# Mutating a minibinder against a cupin type-2 domain-containing protein

Target, cupin type-2 domain-containing protein: MSQFEKRFVHDEDLTWETVGEGLRRKIMSYDNNVMMVKVAFEKGAIGSLHSHYHTQISYVESGAFEITIEGKTEVLKQGDTYYIPPHIVHGAVALEAGVLVDVFAPFREDFV

Starting binder: SYEEIALAYLYQLRRAKEPEEKIRLIDQAIDAYRKSDAPNRDEQIFDQQEYRAKVLEEIRRAQ

This is the structural model for those sequences.
């Protein structure tokens, strides 16, 4: 089922896709300009260091994470947010099982 | 490791100003990822190829 331009998204209607060891992703909605996804981490799961041209804002929906941005690491917990400008190398390690909500501008074409 | 080499090029890309330098760094990062066993290598290659296309468009518009 396509999430392109979907106006109302009920979380329970969507299914997780495995995208790595201990990592699952769920595309909530997107258009050409913006995308929101959820990424579920098992405890200890690693979102590998990488960069992309997309602007990203991420929100900790649940759990606690070590977030590394351009070589600096901080612990963020439920309710916290972080900002990734284009091309900034970043990654995440789950200290507890948890969920990150990632918003990209523009959308991640590689996810669809 | 080739993953570490790829990351080093990505750190340089962040600071690059000139489009031609960006293309060189992008190509070097992609080459390093192709030689790596990084779990995210395919996703990274795709993203960097997309950015490469944007930089080429910028070059064409400046001519």
């Amino acid at each position: 089922m396509s999430q392109f331009e979907k106006r109302f998204v009920h979380d329970e209607d969507l299914t997780w896709e495995t995208v790595g060891e201990g990592l699952r992703r769920k595309i909530m909605s997107y258009d050409n300009n913006v995308m929101m996804v959820k990424v579920a981490f098992e405890k200890g799961a690693i979102g590998s260091l990488h960069s992309h041209y997309h602007t990203q804002i991420s929100y900790v929906e649940s759990g606690a994470f070590e977030i590394t941005i351009e070589g600096k690491t901080e612990v963020l917990k439920q309710g916290d947010t972080y900002y990734i400008p284009p091309h900034i190398v970043h990654g995440a390690v789950a200290l507890e099982a948890g969920v990150l909500v990632d918003v990209f501008a523009p959308f991640r074409e590689d996810f669809v | 490791s080739y993953e570490e080499i790829a990351l080093a090029y990505l750190y340089q890309l962040r600071r690059a100003k000139e489009p031609e330098e960006k293309i060189r760094l992008i190509d070097q990062a992609i080459d390093a990822y192709r030689k790596s066993d990084a779990p995210n290598r395919d996703e990274q290659i795709f993203d960097q190829q997309e950015y490469r296309a944007k930089v080429l468009e910028e070059i064409r518009r400046a001519q």

Every structure and binding outcome here came from computed predictions, not from measurements.

## Step 1: Y11N and Y51T

The binder's Tyr11, in helix 1, lay against target Glu70 and Val89. Its Tyr51, in helix 3, touched target Tyr53 and hydrogen-bonded to His87. Against the running best, still the starting design, Y11N with Y51T was predicted to leave a poorer binder, and both were dropped.

No reliable bound arrangement emerged. The smaller side chains probably covered less of the target, though neither mutation could be blamed alone.

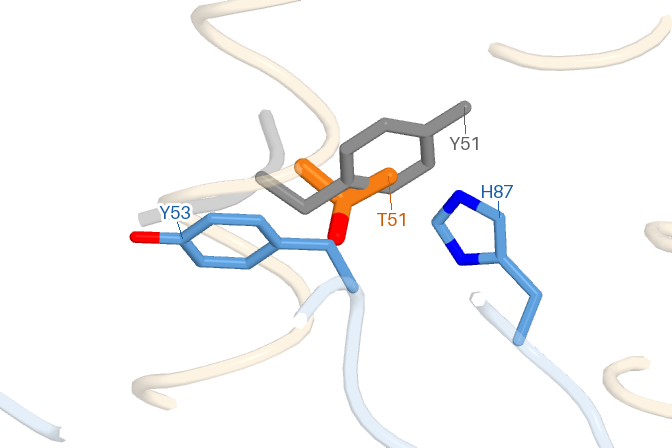
Y51T beside target Tyr53 and His87, with the old side chain gray, the new one orange and target residues blue. Each close-up shows one of several predicted models, with close polar atoms joined by dashes; the text counts only contacts that most of the models share.

## Step 2: P39L and E43D

Pro39, in a binder loop, grazed target Ser48. The binder's Glu43, in helix 3, formed a salt bridge with target Arg25 while sitting near the like-charged Asp110. With P39L and E43D, predicted binding deteriorated, so the running best stood.

The variant's placement was uncertain. The shorter aspartate may have reached Arg25 poorly, or losing proline may have loosened the loop.

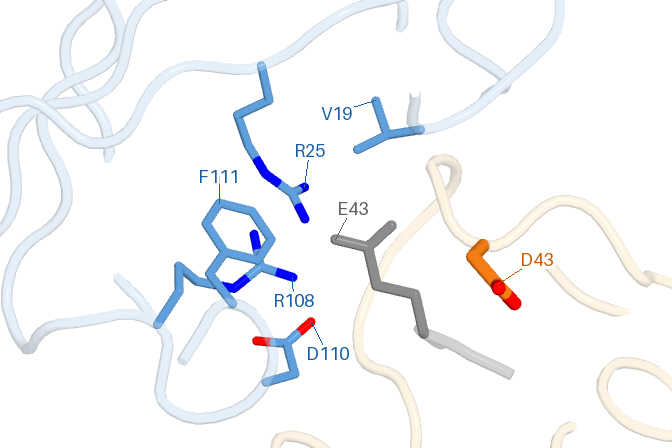
E43D laid onto the earlier pose, near target Arg25, Arg108 and Asp110.

## Step 3: L10E

The binder's Leu10, in helix 1, only brushed target Ser51, His87 and Val89. When L10E was introduced into the running best, modelled binding declined, and leucine stayed.

There were no dependable new contacts to inspect. A carboxylate is costly to shield from water, so this spot may have suited leucine's particular nonpolar shape better.

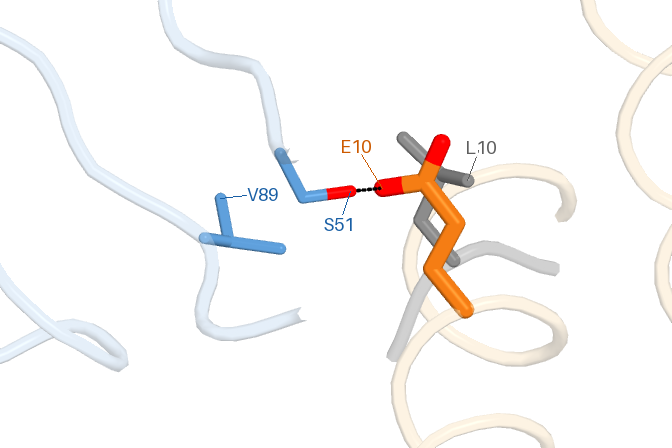
L10E beside target Ser51 and Val89.

## Step 4: E43R and Y51M

E43R reversed the binder charge paired with target Arg25, while Y51M removed the ring that met target Tyr53 and His87. In the prediction, the pair appeared to impair binding and was discarded.

The complex could not be modelled with confidence. Repulsion from Arg25 and the loss of tyrosine's ring and hydroxyl were both plausible causes.

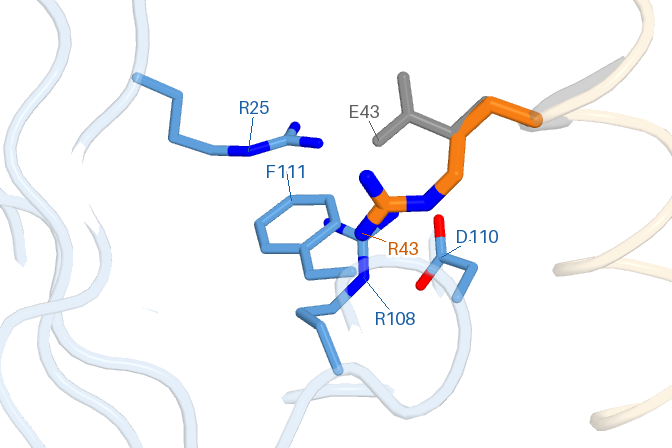
E43R laid onto the earlier pose, near target Arg25, Arg108 and Asp110.

## Step 5: E43L

E43L alone made the binder's partner for target Arg25 nonpolar. All told, this variant was predicted to bind more weakly than the running best and was set aside.

Its position on the target was unresolved. In the starting design, attraction to Arg25 may have been worth more than relief from repulsion by target Asp110.

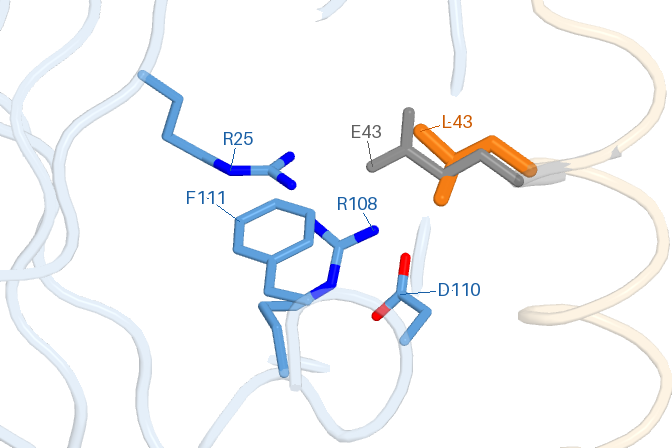
E43L with target Arg25, Arg108, Asp110 and Phe111.

## Step 6: Q44M

The binder's Gln44, in helix 3, rested against target His50 and hydrogen-bonded to the backbone of Ser51. The computed verdict on Q44M was that binding worsened, so glutamine remained.

No trustworthy pose resulted. Methionine is similar in size but lacks the amide, which suggested that the hydrogen bond mattered.

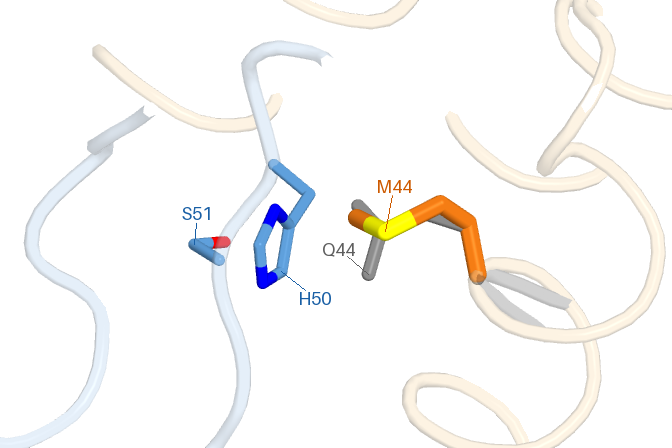
Q44M laid onto the earlier pose, beside target His50 and Ser51.

## Step 7: L7Y and E43M

The binder's Leu7, in helix 1, contacted target Leu49, and its Glu43 paired with target Arg25. Against the running best, L7Y with E43M was expected to give a poorer binder, and neither was kept.

The binding geometry was unclear. Removing the acid, as in step 5, could have been enough, leaving tyrosine's own effect unknown.

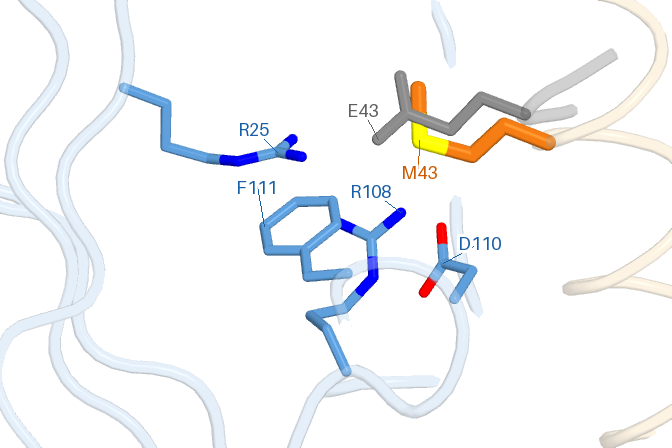
E43M with target Arg25, Arg108, Asp110 and Phe111.

## Step 8: L10M

L10M kept a nonpolar side chain where the binder's Leu10 skimmed target Ser51, His87 and Val89. Relative to the running best, predicted binding deteriorated, and the mutation was dropped.

The variant could not be placed reliably, and leucine's light contacts hardly explained the loss. Taken with L10E, it suggested that shape mattered as well as hydrophobicity.

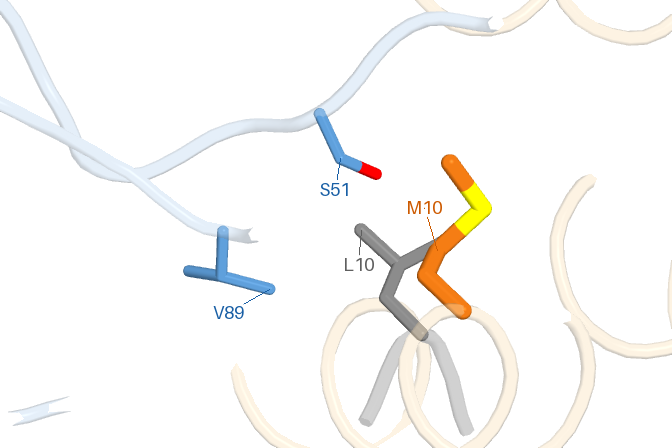
L10M beside target Ser51 and Val89.

## Step 9: L7F and K54L

The binder's Leu7 touched target Leu49, and its Lys54, in helix 3, lay along target Tyr53. When L7F and K54L were introduced, modelled binding improved, and this variant became the running best.

Phe7 reached target Val89 as well as Leu49, while Leu54 kept the Tyr53 contact. Elsewhere, binder Leu13 met target His87, and binder Gln44 and Asp47 gained hydrogen bonds to target Ser51 and the Tyr53 backbone, respectively. Binder Tyr11 lost Val89, and Glu43 left both target Arg25 and Asp110, so that salt bridge was dispensable here. Better nonpolar packing may have reseated the binder, but neither mutation could be credited alone.

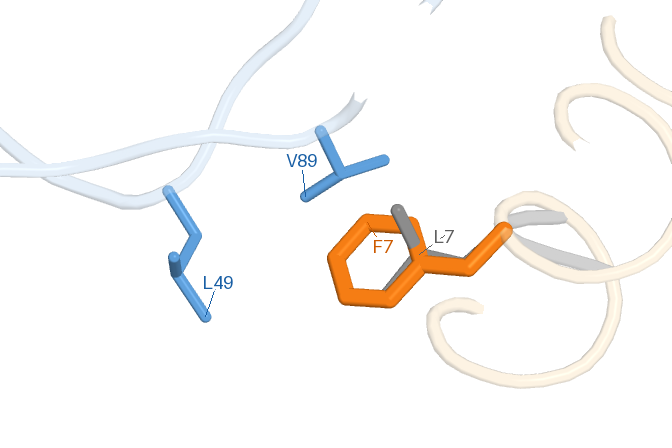
L7F beside target Leu49 and Val89, with the old binder laid onto the new pose.

## Step 10: R14E

The binder's Arg14, in helix 1, had originally formed a salt bridge with target Glu70 but now lay against Pro85, Pro86 and Ile88. R14E appeared to improve predicted binding greatly and was carried forward.

Glu14 still touched Pro85 and Ile88. Binder Leu10 settled against target His87 and binder Tyr11 against Ile88 and Val89, while Phe7 lost target Leu49. With no new salt bridge to explain the gain, a closer fit of helix 1 against this target loop seemed a likely reason.

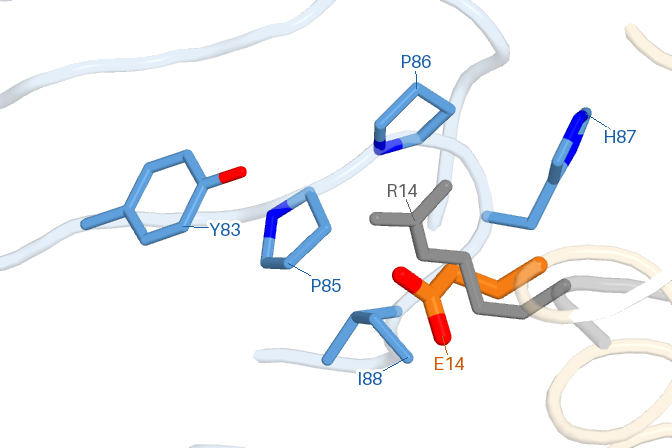
R14E with target Tyr83, Pro85, Pro86, His87 and Ile88.

## Step 11: Y33F

Y33F removed the hydroxyl from the binder's Tyr33, a helix 2 residue in glancing contact with target Ser51. All told, the variant was computed to bind far more weakly than the running best, so tyrosine stayed.

Phe33 made no lasting contact with the target. The contacts did not explain so large a loss, although the hydroxyl may have helped organize nearby side chains.

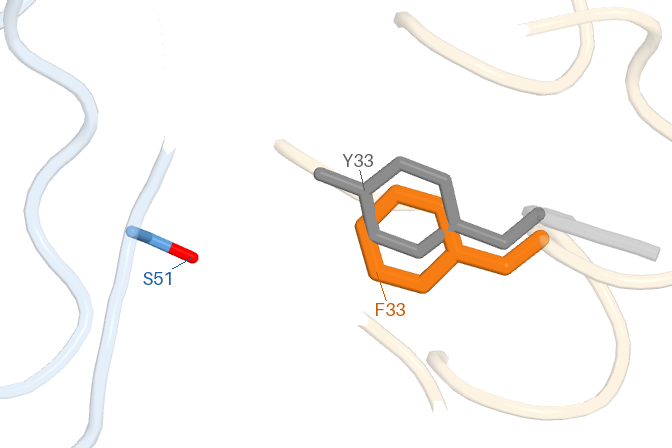
Y33F near target Ser51.

## Step 12: A8S and I26T

Neither the binder's Ala8, in helix 1, nor its Ile26, in helix 2, touched the target consistently. The predicted verdict on A8S with I26T was improved binding, and both joined the running best.

Ser8 and Thr26 also lacked persistent target contacts. Any benefit was presumably indirect, perhaps through packing of the binder's helices, and could have come from either mutation or both.

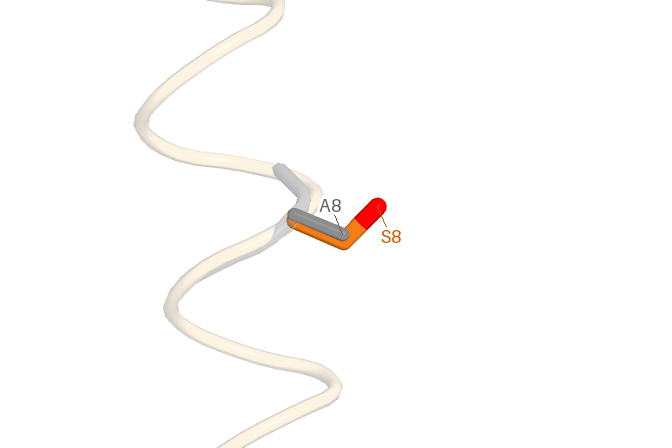
A8S, with no target residue close enough to be drawn.

## Step 13: Y11W and E14M

The binder's Tyr11 nestled against target Glu70, Ile88 and Val89, and its Glu14 against Pro85 and Ile88. Against the running best, Y11W with E14M was predicted to leave a much poorer binder, and both were rejected.

Trp11 touched and hydrogen-bonded to Glu70 but lost Ile88 and Val89, while Met14 retained only Ile88. The new hydrogen bond apparently could not repay the packing that the pair gave up.

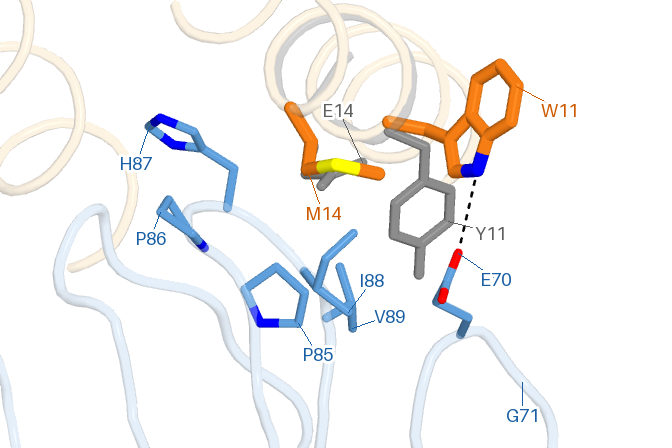
Y11W and E14M near target Glu70, Pro85, Ile88 and Val89.

## Step 14: L10R and E14D

L10R put a charge where the binder's Leu10 met target His87, and E14D shortened the side chain touching target Pro85 and Ile88. Modelled binding deteriorated sharply, leaving the running best in place.

No convincing complex emerged. The result fitted the earlier losses on replacing Leu10, though aspartate's shorter reach may also have contributed.

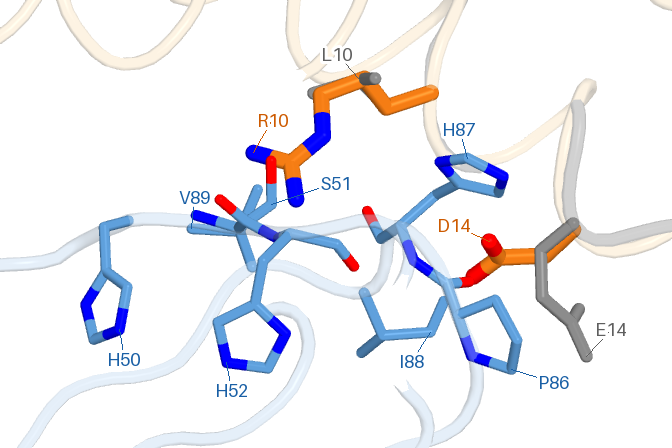
L10R and E14D laid onto the earlier pose, near target Ser51, His87, Ile88 and Val89.

## Step 15: Y11F and L13Y

In helix 1, the binder's Tyr11 contacted target Glu70, Ile88 and Val89, and its Leu13 leaned on His87. When Y11F and L13Y were introduced into the running best, predicted binding declined steeply, and neither was retained.

The new contacts could not be established. The bulkier Tyr13 may have crowded His87, or the hydroxyl of Tyr11 may have mattered.

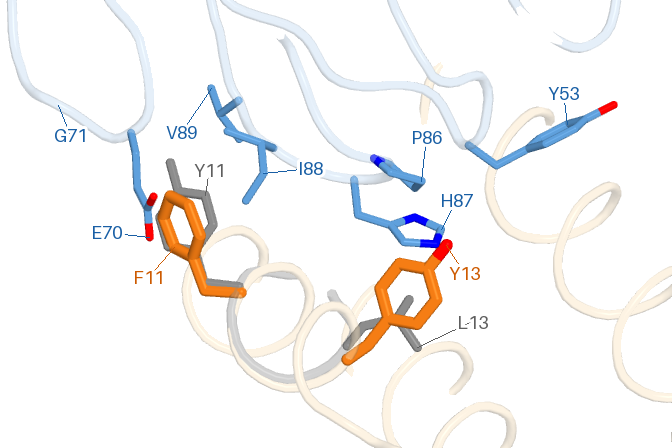
Y11F and L13Y laid onto the earlier pose, near target Glu70, His87, Ile88 and Val89.

## Step 16: L10I and L54F

The binder's Leu10 sat against target His87, and its Leu54 against target Tyr53. L10I with L54F appeared to impair computed binding severely, so the running best was unchanged.

The bound arrangement was again uncertain. Isoleucine branches closer to the backbone and suits helices less well, while phenylalanine may have been too large beside Tyr53. Either could have been responsible.

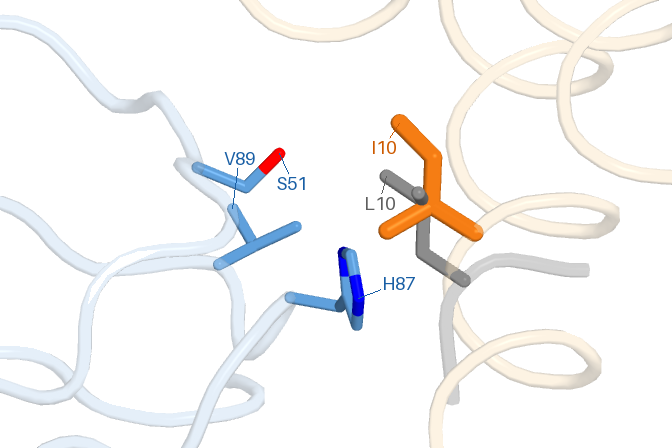
L10I with target Ser51, His87 and Val89.

## The design with L7F, A8S, R14E, I26T and K54L

The overall best design came from step 12. It had a confidently modelled interface and was predicted to bind far better than the start.

Its sequence: SYEEIAFSYLYQLERAKEPEEKIRLTDQAIDAYRKSDAPNRDEQIFDQQEYRALVLEEIRRAQ

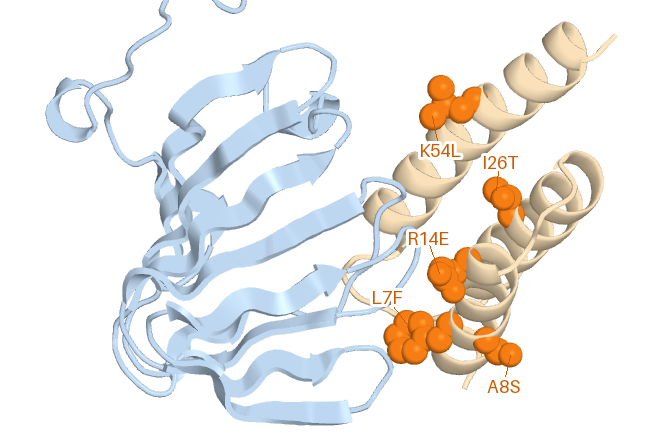
The whole final complex, with the target pale blue, the binder pale orange and side chains that differ from the start as orange spheres.

## What this target wants from a binder

The predictions favored two helices fitted closely against the target's loops. Helix 1 covered the stretch from target Pro85 to Val89, using aromatic Phe7 and Tyr11, aliphatic Leu10 and Leu13, and glutamate in preference to arginine at position 14.

Along target residues 49 to 53, the favored design supplied hydrogen-bonding side chains: binder Asn40, in a loop, and Gln44 and Asp47, in helix 3, all engaged the backbone. Binder Gln48 hydrogen-bonded to target His87, while Glu50, Tyr51 and Leu54 gathered around target Tyr53. Of these, only Gln44 was mutated alone.

The predictions argued most directly against replacing the binder's Leu10, Tyr33 or Gln44, even with similar side chains. Replacing Glu43 was disfavored in the starting design, although its salt bridge later disappeared. Changes to Tyr11, Leu13, Glu14, Tyr51 and Leu54 lost only in pairs, so they warranted caution on weaker evidence. Overall, the predictions favored preserving close packing and backbone hydrogen bonds, and treating even lightly contacting residues with care.